Designing a Minibinder Against a Bacterial Sulfite Oxidase-like Oxidoreductase

A lone cysteine sits among the aromatic, polar and charged side chains of one site on a bacterial sulfite oxidase-like oxidoreductase. This protein is the target for a helical binder of 84 residues. All structures and outcomes here are computed rather than measured, and real binding may differ.

Target sequence: MGIFQRRPSGPEFAPQPTRPRVPPNQSVTTSFPTLTVEQIPSVDMNNFTFRFWGEVREPTGMTWQQLMAVKHTTMTADFHCVTGFSMLGTEWGGALVRDVLEAAHVQLSTSARFVMAHCITEFTTNLPLDALLADDTMLVWEWNRLPLTNEHGGPLRLLVPSLYAWKDAKWVSGFEFLAEDRPGYWESRGYHMHGDPWKEERYG

Starting binder: NLKYKLFLEQMLKKAEEKGKKFGISKEFVEKLKEEFKKLYEKDPEKSAKLIEDFLLEKIKKEKNPKYKKFLWEVHSVLIMFNHF

A model of the two together, with the target as the first chain:
């Protein structure tokens, strides 16, 4: 079962399947890891632009102020790291990606099938377009009602609860829409192109 | 500086834990841990990248499926510290 067969979605759907609360070979944790060895980028919010390009009618962008004006959404989601730990029931605040695209008037080409998420750093990650547009995929700036810390991707992070957490790009700065899938940073280094935790899609 | 030492300690700990889990020889695990220490001592600030590259090369050369899976599991710890 790939991402194109995911049904139902969202918190109001009908009877739950009998699958386990956590994906295969995951252990529950109650804490967000606080240690990073990455160089945390310096972000000037007055010059921040979130960009949309590729398989779109016209490339465009949003300032930080325009992004903050998008309908604010708060959502509870689970977070699954490929290393084997999961955080369950964490609260995220931001905007649904589909609401962001609507507010920015992004007109996708009919050939758009995938997206490359780009970051202020060199990090990239690819995902299917329908995973990007899912009811639970967000651009987030709050975690448990507090500002997302810089170490964990503040000011802006992509949240894709349906996939492994390396898809949750920290310091995300734009979407390149694609007709053909292309591997991002970890995918090009041998991690799975899709990253479905329920199928244990860790390595390619 | 302290965060890079803590990073090394986590990599050593995870290599030991996963070595036991997958039944990897103690000699292989100890040699791996010693290489992590050498890479850290060479350049603590770049040690995560050095260890990443070292593990990817070792994974490419590893022919035993059990040992290859172990090396992937150790490599995945880097994702926790770089992009989580």
């Amino acid at each position: 079962m790939g991402i194109f067969q995911r049904r139902p979605s969202g918190p109001e759907f009908a009877p739950q399947p009998t699958r386990p609360r956590v994906p295969p070979n995951q252990s529950v944790t109650t804490s967000f890891p606080t240690l990073t060895v990455e160089q945390i980028p310096s972000v000037d919010m007055n010059n921040f632009t979130f960009r949309f390009w590729g398989e779109v009618r016209e490339p465009t962008g949003m300032t930080w102020q325009q992004l903050m004006a998008v309908k604010h959404t708060t959502m509870t989601a689970d977070f699954h790291c490929v290393t084997g730990f999961s955080m369950l029931g964490t609260e995220w605040g931001g905007a649904l990606v589909r609401d962001v695209l609507e507010a920015a008037h992004v007109q996708l080409s009919t050939s758009a099938r995938f997206v490359m998420a780009h970051c202020i750093t060199e990090f990239t990650t690819n995902l299917p377009l329908d995973a990007l547009l899912a009811d639970d995929t967000m651009l987030v700036w709050e975690w448990n009602r507090l500002p997302l810390t810089n170490e964990h991707g503040g000011p802006l992070r992509l949240l894709v609860p349906s996939l492994y957490a390396w898809k949750d790009a920290k310091w995300v700065s734009g979407f390149e829409f694609l007709a053909e899938d292309r591997p991002g940073y970890w995918e090009s280094r041998g991690y799975h192109m899709h990253g479905d935790p329920w199928k244990e899609e860790r390595y390619g | 500086n302290l965060k890079y030492k803590l990073f090394l300690e986590q990599m050593l700990k995870k290599a030991e834990e996963k070595g036991k889990k997958f039944g990897i020889s103690k000699e292989f695990v100890e040699k791996l841990k010693e290489e992590f220490k050498k890479l850290y001592e060479k350049d603590p600030e770049k040690s995560a990248k050095l260890i990443e590259d070292f593990l990817l090369e070792k994974i490419k050369k590893e022919k035993n499926p059990k040992y290859k899976k172990f090396l992937w599991e150790v490599h995945s710890v880097l994702i926790m510290f770089n992009h989580f």

At the start, the binder's fourth helix and terminal Phe84 make most of the contacts, while its first and third helices reach target Val37, Trp186 and Arg189. Each mutant is built from, and compared with, the best design so far, called the incumbent.

1. Should the binder carry lysine 49 to leucine, its predicted affinity falls sharply. In the third helix, Lys49 lies near the like charge of target Arg189, whereas leucine only grazes target Val37. The first helix shifts from target Val37 to Leu35, a rearrangement that may outweigh any relief of repulsion.

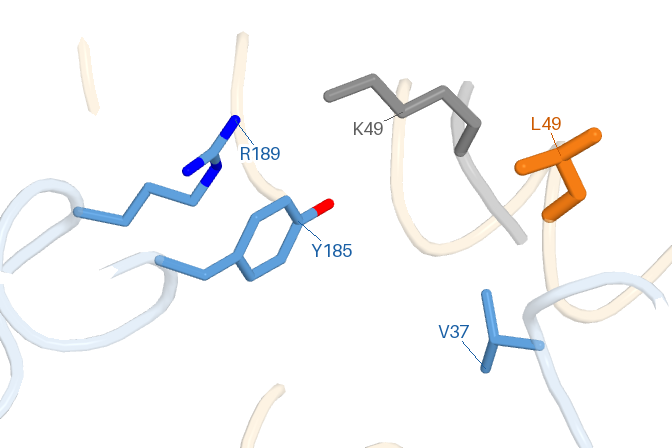
Lysine 49 to leucine, with the old side chain gray, the new one orange, and target Val37, Tyr185 and Arg189 blue. These views use one predicted model apiece and draw its polar contacts as dashes; a bond that most other predictions lack is treated as absent in the text.

2. Note that lysine 3 to threonine is expected to weaken the complex. This first-helix lysine skims the target loop from Leu35 to Glu38, and threonine settles against Leu35. Elsewhere, target Arg189 loses its salt bridge with binder Glu52 and its packing with binder Leu56, which may explain the cost.

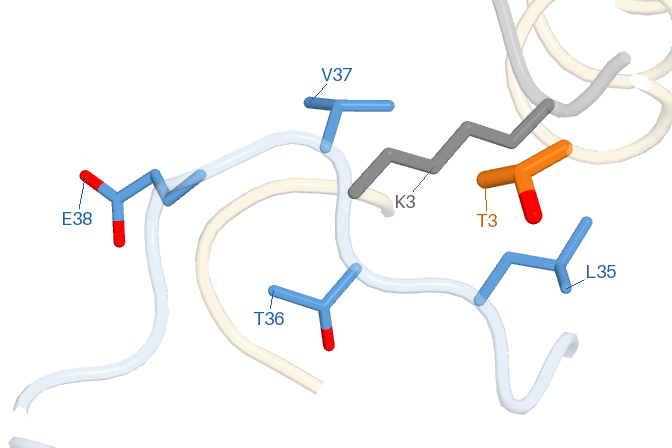
Lysine 3 to threonine beside target Leu35 through Glu38.

3. In the model, histidine 83 to phenylalanine appears to compromise binding. At the end of the fourth helix, the ring leaves target Phe123 and Trp186 for Phe79 and Ala165, although the backbone hydrogen bond to target Arg157 survives. A wholly nonpolar ring seems to seek a different, less useful seat.

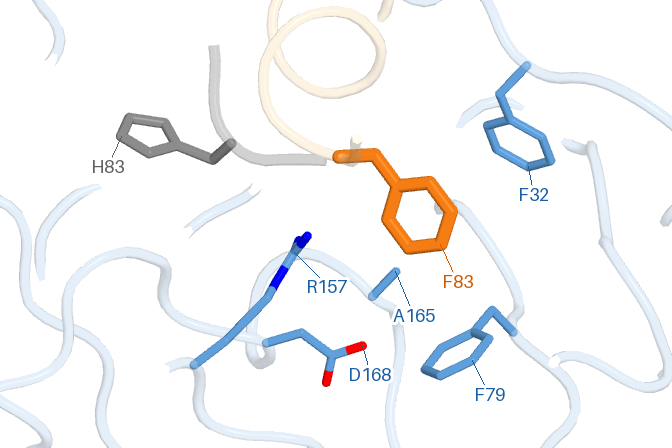
Histidine 83 to phenylalanine near target Phe79, Arg157 and Ala165, with the old binder laid onto the new pose.

4. The predicted outcome for tyrosine 4 to asparagine with serine 76 to lysine, relative to the incumbent, is a large loss. Binder Tyr4 rests on target Val37, and binder Ser76 on target Thr83 and Tyr191. The mutant cannot be placed reliably. Lysine may crowd the serine's space, but the two effects are inseparable.

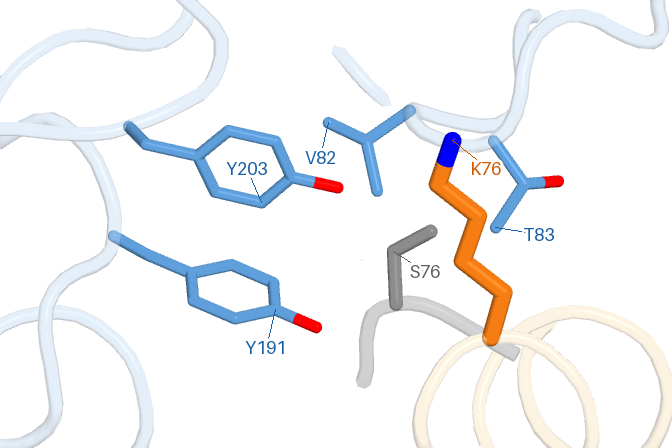
Serine 76 to lysine near target Val82, Thr83 and Tyr191.

5. Computed for histidine 75 to threonine: tighter binding, and a new incumbent. The fourth-helix histidine lies against target Trp186 and Tyr191, hydrogen bonding to the latter, while threonine hardly reaches either. The smaller residue may let the binder settle differently, since binder Lys3, Lys14 and Lys69 gain contacts with target Leu35, Thr83 and Tyr203, respectively.

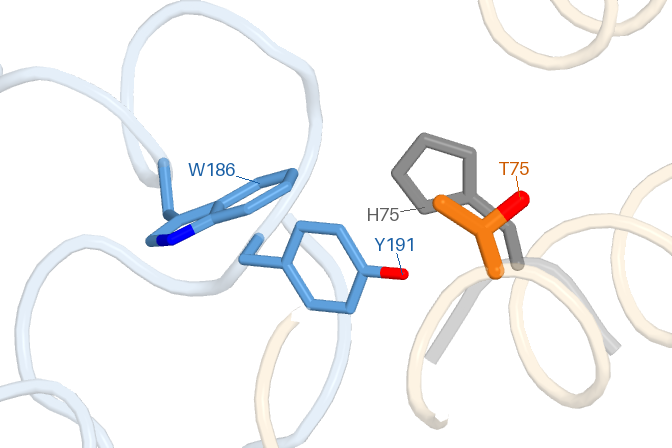
Histidine 75 to threonine beside target Trp186 and Tyr191.

6. When histidine 83 to glutamine is introduced into the incumbent, modelled binding is weakened. Histidine now hydrogen bonds to target Trp186, besides touching it and Phe123. Glutamine loses these contacts, and its backbone bonds to target Lys170 instead of Arg157. Polarity alone seems unable to replace the imidazole ring.

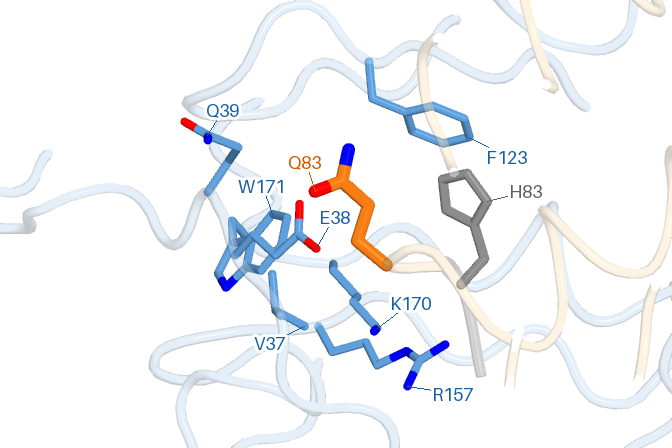
Histidine 83 to glutamine near target Phe123, Arg157 and Lys170.

7. Should the binder carry glutamate 52 to lysine and methionine 80 to serine, its predicted affinity rises, and both substitutions are kept. Lys52 preserves the glutamate's contacts with target Tyr185 and Trp186 and adds Val37. Ser80 gives up target Phe32 and Phe85, stays against Cys81, and hydrogen bonds to the backbone of target Thr83. Binder Val77 also bonds to that threonine, and binder Leu78 meets target Trp186. Either substitution, or both, could supply the gain.

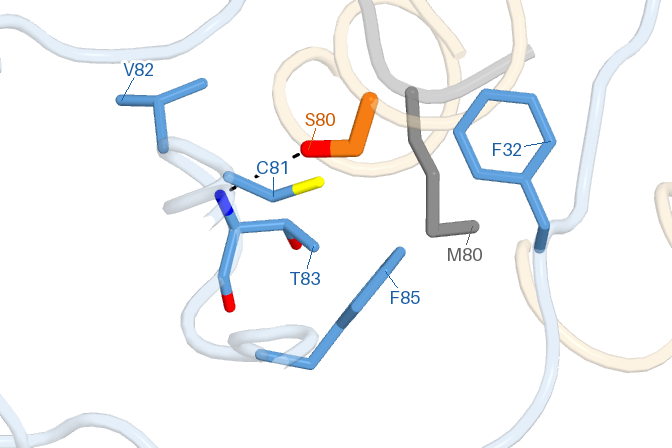
Methionine 80 to serine among target Phe32, Cys81, Thr83 and Phe85.

8. Note that histidine 83 to glutamine, made in this new incumbent, is expected to weaken the complex greatly. Glutamine touches target Ala165 and Trp166, but again forfeits Phe123 and the hydrogen bond to Trp186. Losses in two backgrounds suggest that those histidine contacts matter.

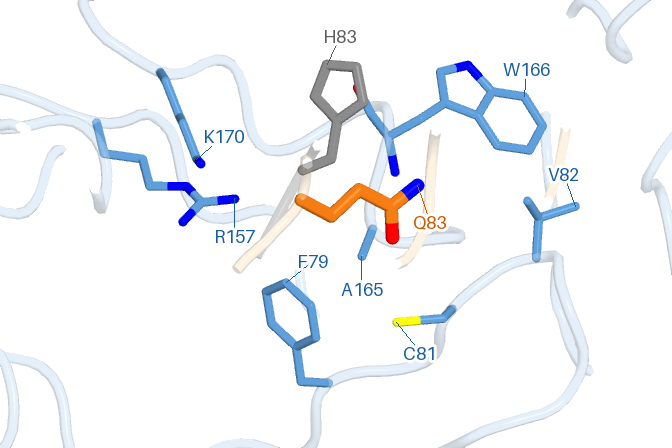
Histidine 83 to glutamine near target Arg157, Ala165 and Trp166.

9. In the model, lysine 3 to leucine with lysine 49 to methionine appears to compromise binding severely. Leu3 adds packing against target Pro33, and Met49 sits more firmly on target Val37. However, the salt bridge that binder Lys3 now makes with target Glu151 disappears, a plausible cause that this pair does not isolate.

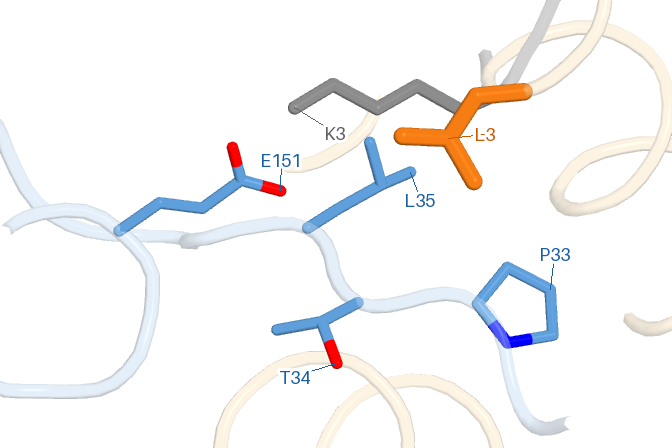
Lysine 3 to leucine near target Pro33, Leu35 and Glu151.

10. The predicted outcome for isoleucine 79 to threonine, against the incumbent, is a large loss. From the fourth helix, isoleucine fits among target Val82, Trp186 and Tyr191. With threonine, no dependable arrangement of the complex emerges. A shorter, polar side chain probably fills this hydrophobic patch poorly.

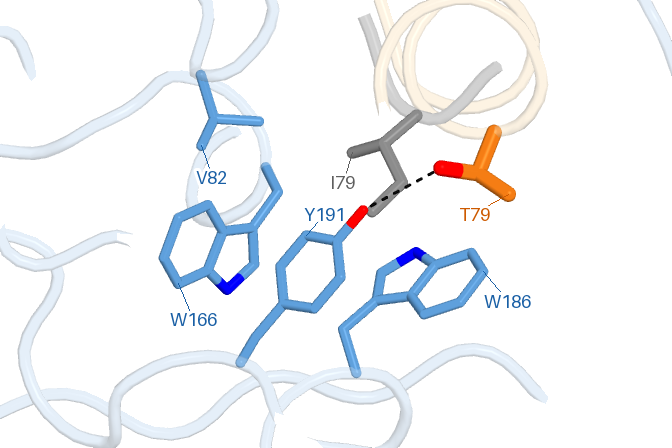
Isoleucine 79 to threonine among target Val82, Trp166, Trp186 and Tyr191.

11. Computed for serine 76 to threonine: essentially unaltered binding, so serine stays. Both residues touch target Val82 and Thr83 and hydrogen bond to Thr83. The shared hydroxyl apparently does the same job, with room for an extra methyl group.

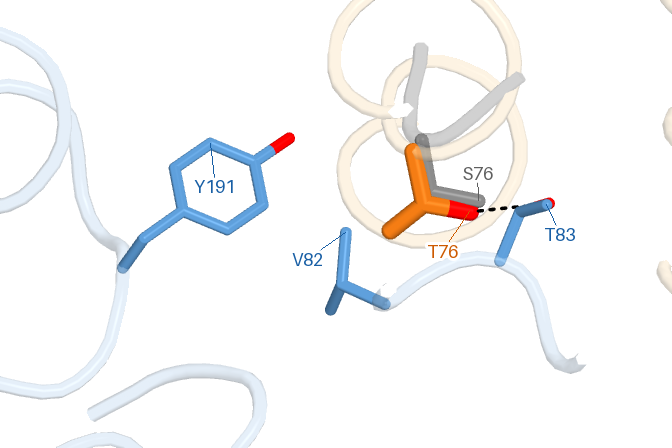
Serine 76 to threonine beside target Val82, Thr83 and Tyr191.

12. When lysine 14 to isoleucine and phenylalanine 81 to valine enter the incumbent, modelled binding is much weakened. Binder position 14 loses its light contact with target Thr83. Val81 retains the phenylalanine's partners, target Pro33 and Leu35, and the backbone pairing with Leu35. Valine may cover them less fully, but the contacts do not settle the cause.

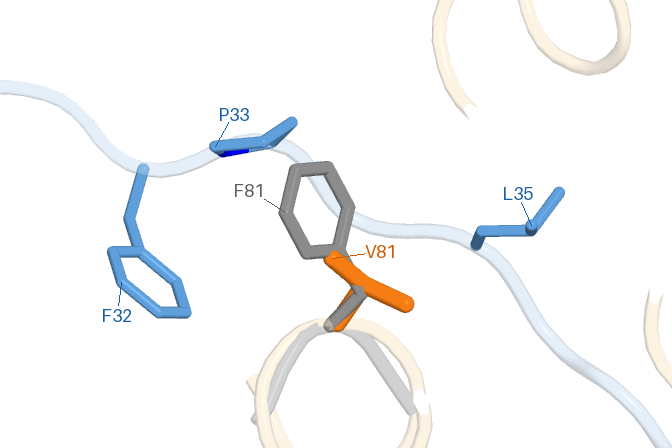
Phenylalanine 81 to valine near target Phe32, Pro33 and Leu35.

13. Should the binder carry tryptophan 72 to leucine, its predicted affinity rises, and this mutant becomes the incumbent. Both fourth-helix residues lie against target Gly190, Tyr191 and Tyr203, with a backbone hydrogen bond to Tyr191. Binder Lys69 regains target Tyr203, while binder Val77 loses its bond to target Thr83. The compact leucine may fit these loops more easily, although its unchanged partners explain little.

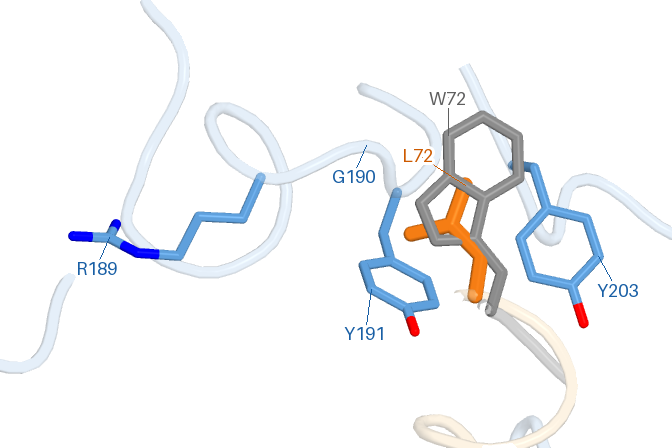
Tryptophan 72 to leucine beside target Gly190, Tyr191 and Tyr203.

14. Note that phenylalanine 7 to leucine is expected to leave the complex about as stable, and it is not adopted. Either side chain reaches from the first helix to target Leu35, so this hydrophobic contact seems not to require a ring.

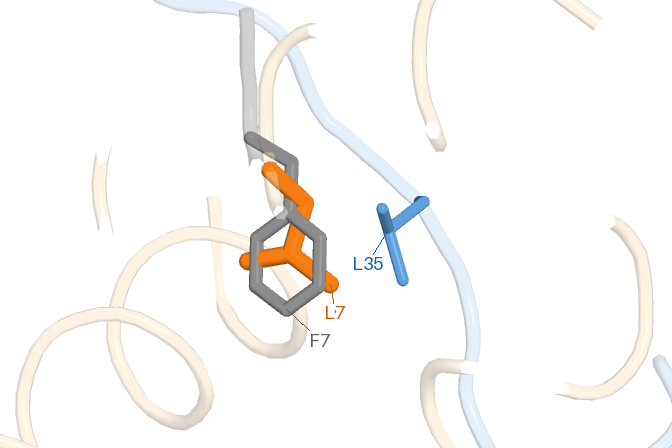
Phenylalanine 7 to leucine beside target Leu35.

15. In the model, glutamate 73 to alanine appears to be neutral, and the incumbent stands. The fourth-helix glutamate touches and hydrogen bonds to target Tyr203, which alanine merely brushes. That bond may be worth little because water can satisfy both partners.

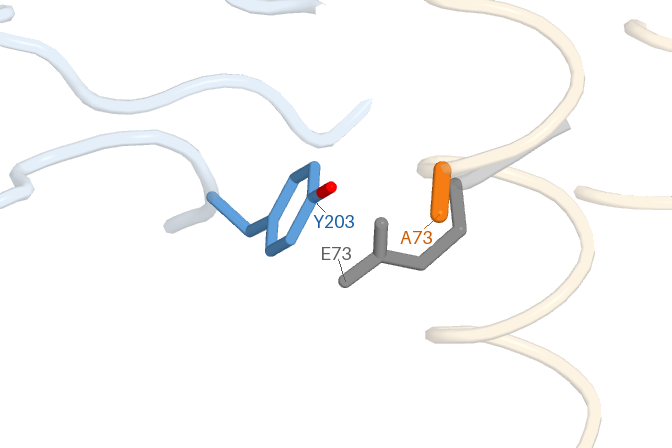
Glutamate 73 to alanine beside target Tyr203.

16. The predicted outcome for leucine 6 to phenylalanine, compared with the incumbent, is a wash, so leucine remains. Both first-helix side chains rest on target Pro33, and the larger ring finds no additional partner.

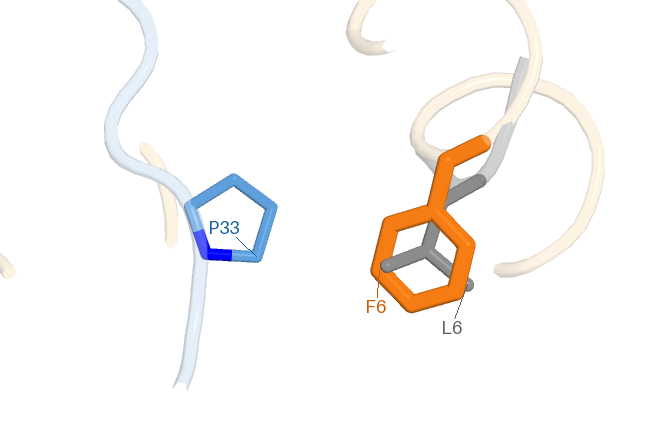
Leucine 6 to phenylalanine beside target Pro33.

17. Computed for lysine 3 to methionine with leucine 72 to phenylalanine: weaker binding. Met3 keeps target Leu35 and adds Pro33, but cannot form the salt bridge to Glu151. Phe72 makes the same contacts as leucine. The lost charge, the return of aromatic bulk, or both may be responsible.

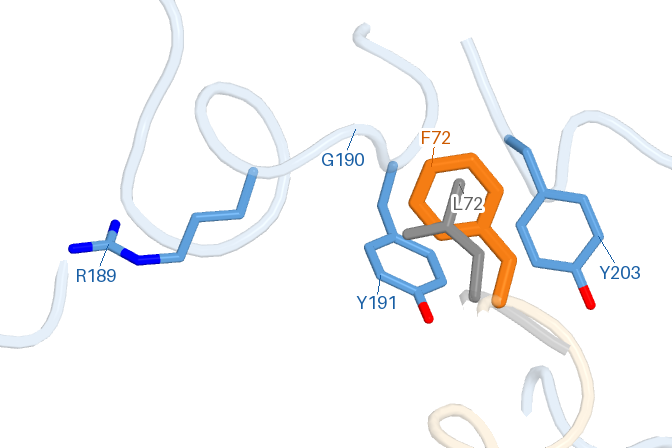
Leucine 72 to phenylalanine beside target Gly190, Tyr191 and Tyr203.

18. When isoleucine 79 to glutamate and asparagine 82 to aspartate are introduced, modelled binding is greatly weakened. Glu79 leaves target Trp186 and Tyr191 and hydrogen bonds to the backbone of target Trp166. Asp82 keeps the asparagine's bonds to target Val37 and Lys170, but brings a negative charge near Glu38. Charge in a hydrophobic patch and repulsion could each contribute.

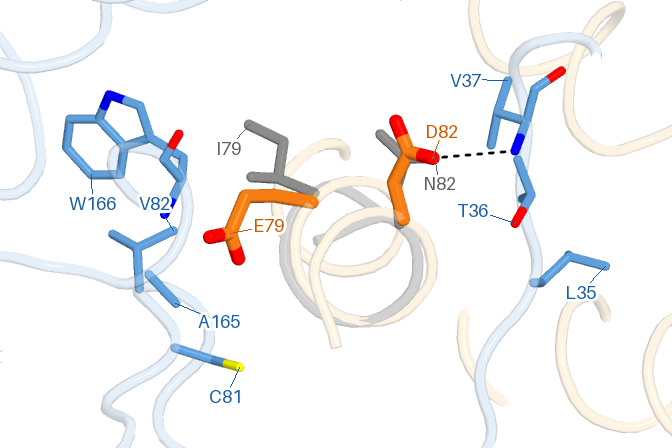
Isoleucine 79 to glutamate and asparagine 82 to aspartate near target Val37, Val82 and Trp166.

The best design overall is mutant 13, which combines histidine 75 to threonine, glutamate 52 to lysine, methionine 80 to serine and tryptophan 72 to leucine. It is predicted to bind far better than the starting binder, and its interface is modelled with confidence.

Final binder: NLKYKLFLEQMLKKAEEKGKKFGISKEFVEKLKEEFKKLYEKDPEKSAKLIKDFLLEKIKKEKNPKYKKFLLEVTSVLISFNHF

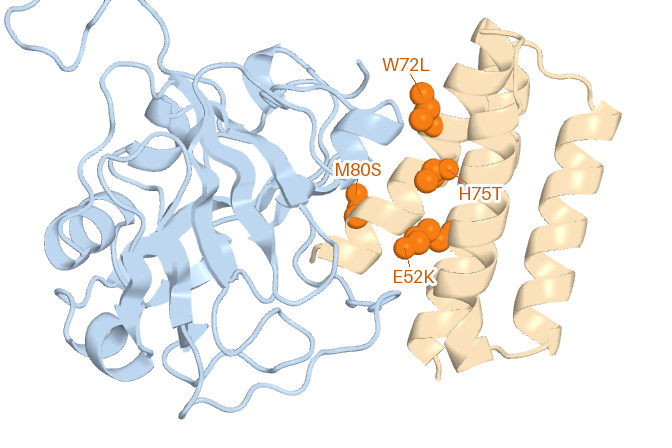
The final complex, with the target pale blue, the binder pale orange, and side chains that differ from the start as orange spheres.

The predictions favor an interface carried by the binder's fourth helix and terminus. Position 79 calls for a hydrophobic side chain such as isoleucine against target Val82, Trp186 and Tyr191. Position 83 prefers histidine, which offers both a ring and a hydrogen bond. Binder Phe81 and Asn82 are best retained along the target loop from Pro33 to Val37, although each is altered only in a pair. Binder Phe84 nestles among target Phe32, Phe79, Met87 and His152, but its importance is untested.

Around this core, the predictions favor modest side chains on the binder: leucine at 72, threonine at 75, serine or threonine at 76, and serine at 80 together with lysine at 52. Binder positions 6 and 7 accept the hydrophobic exchanges tried, and 73 accepts alanine. The predictions argue against polarity at 79 and against removing the lysines at 3 and 49. Less certainly, they also disfavor a long charged residue at 76 and an acid at 82.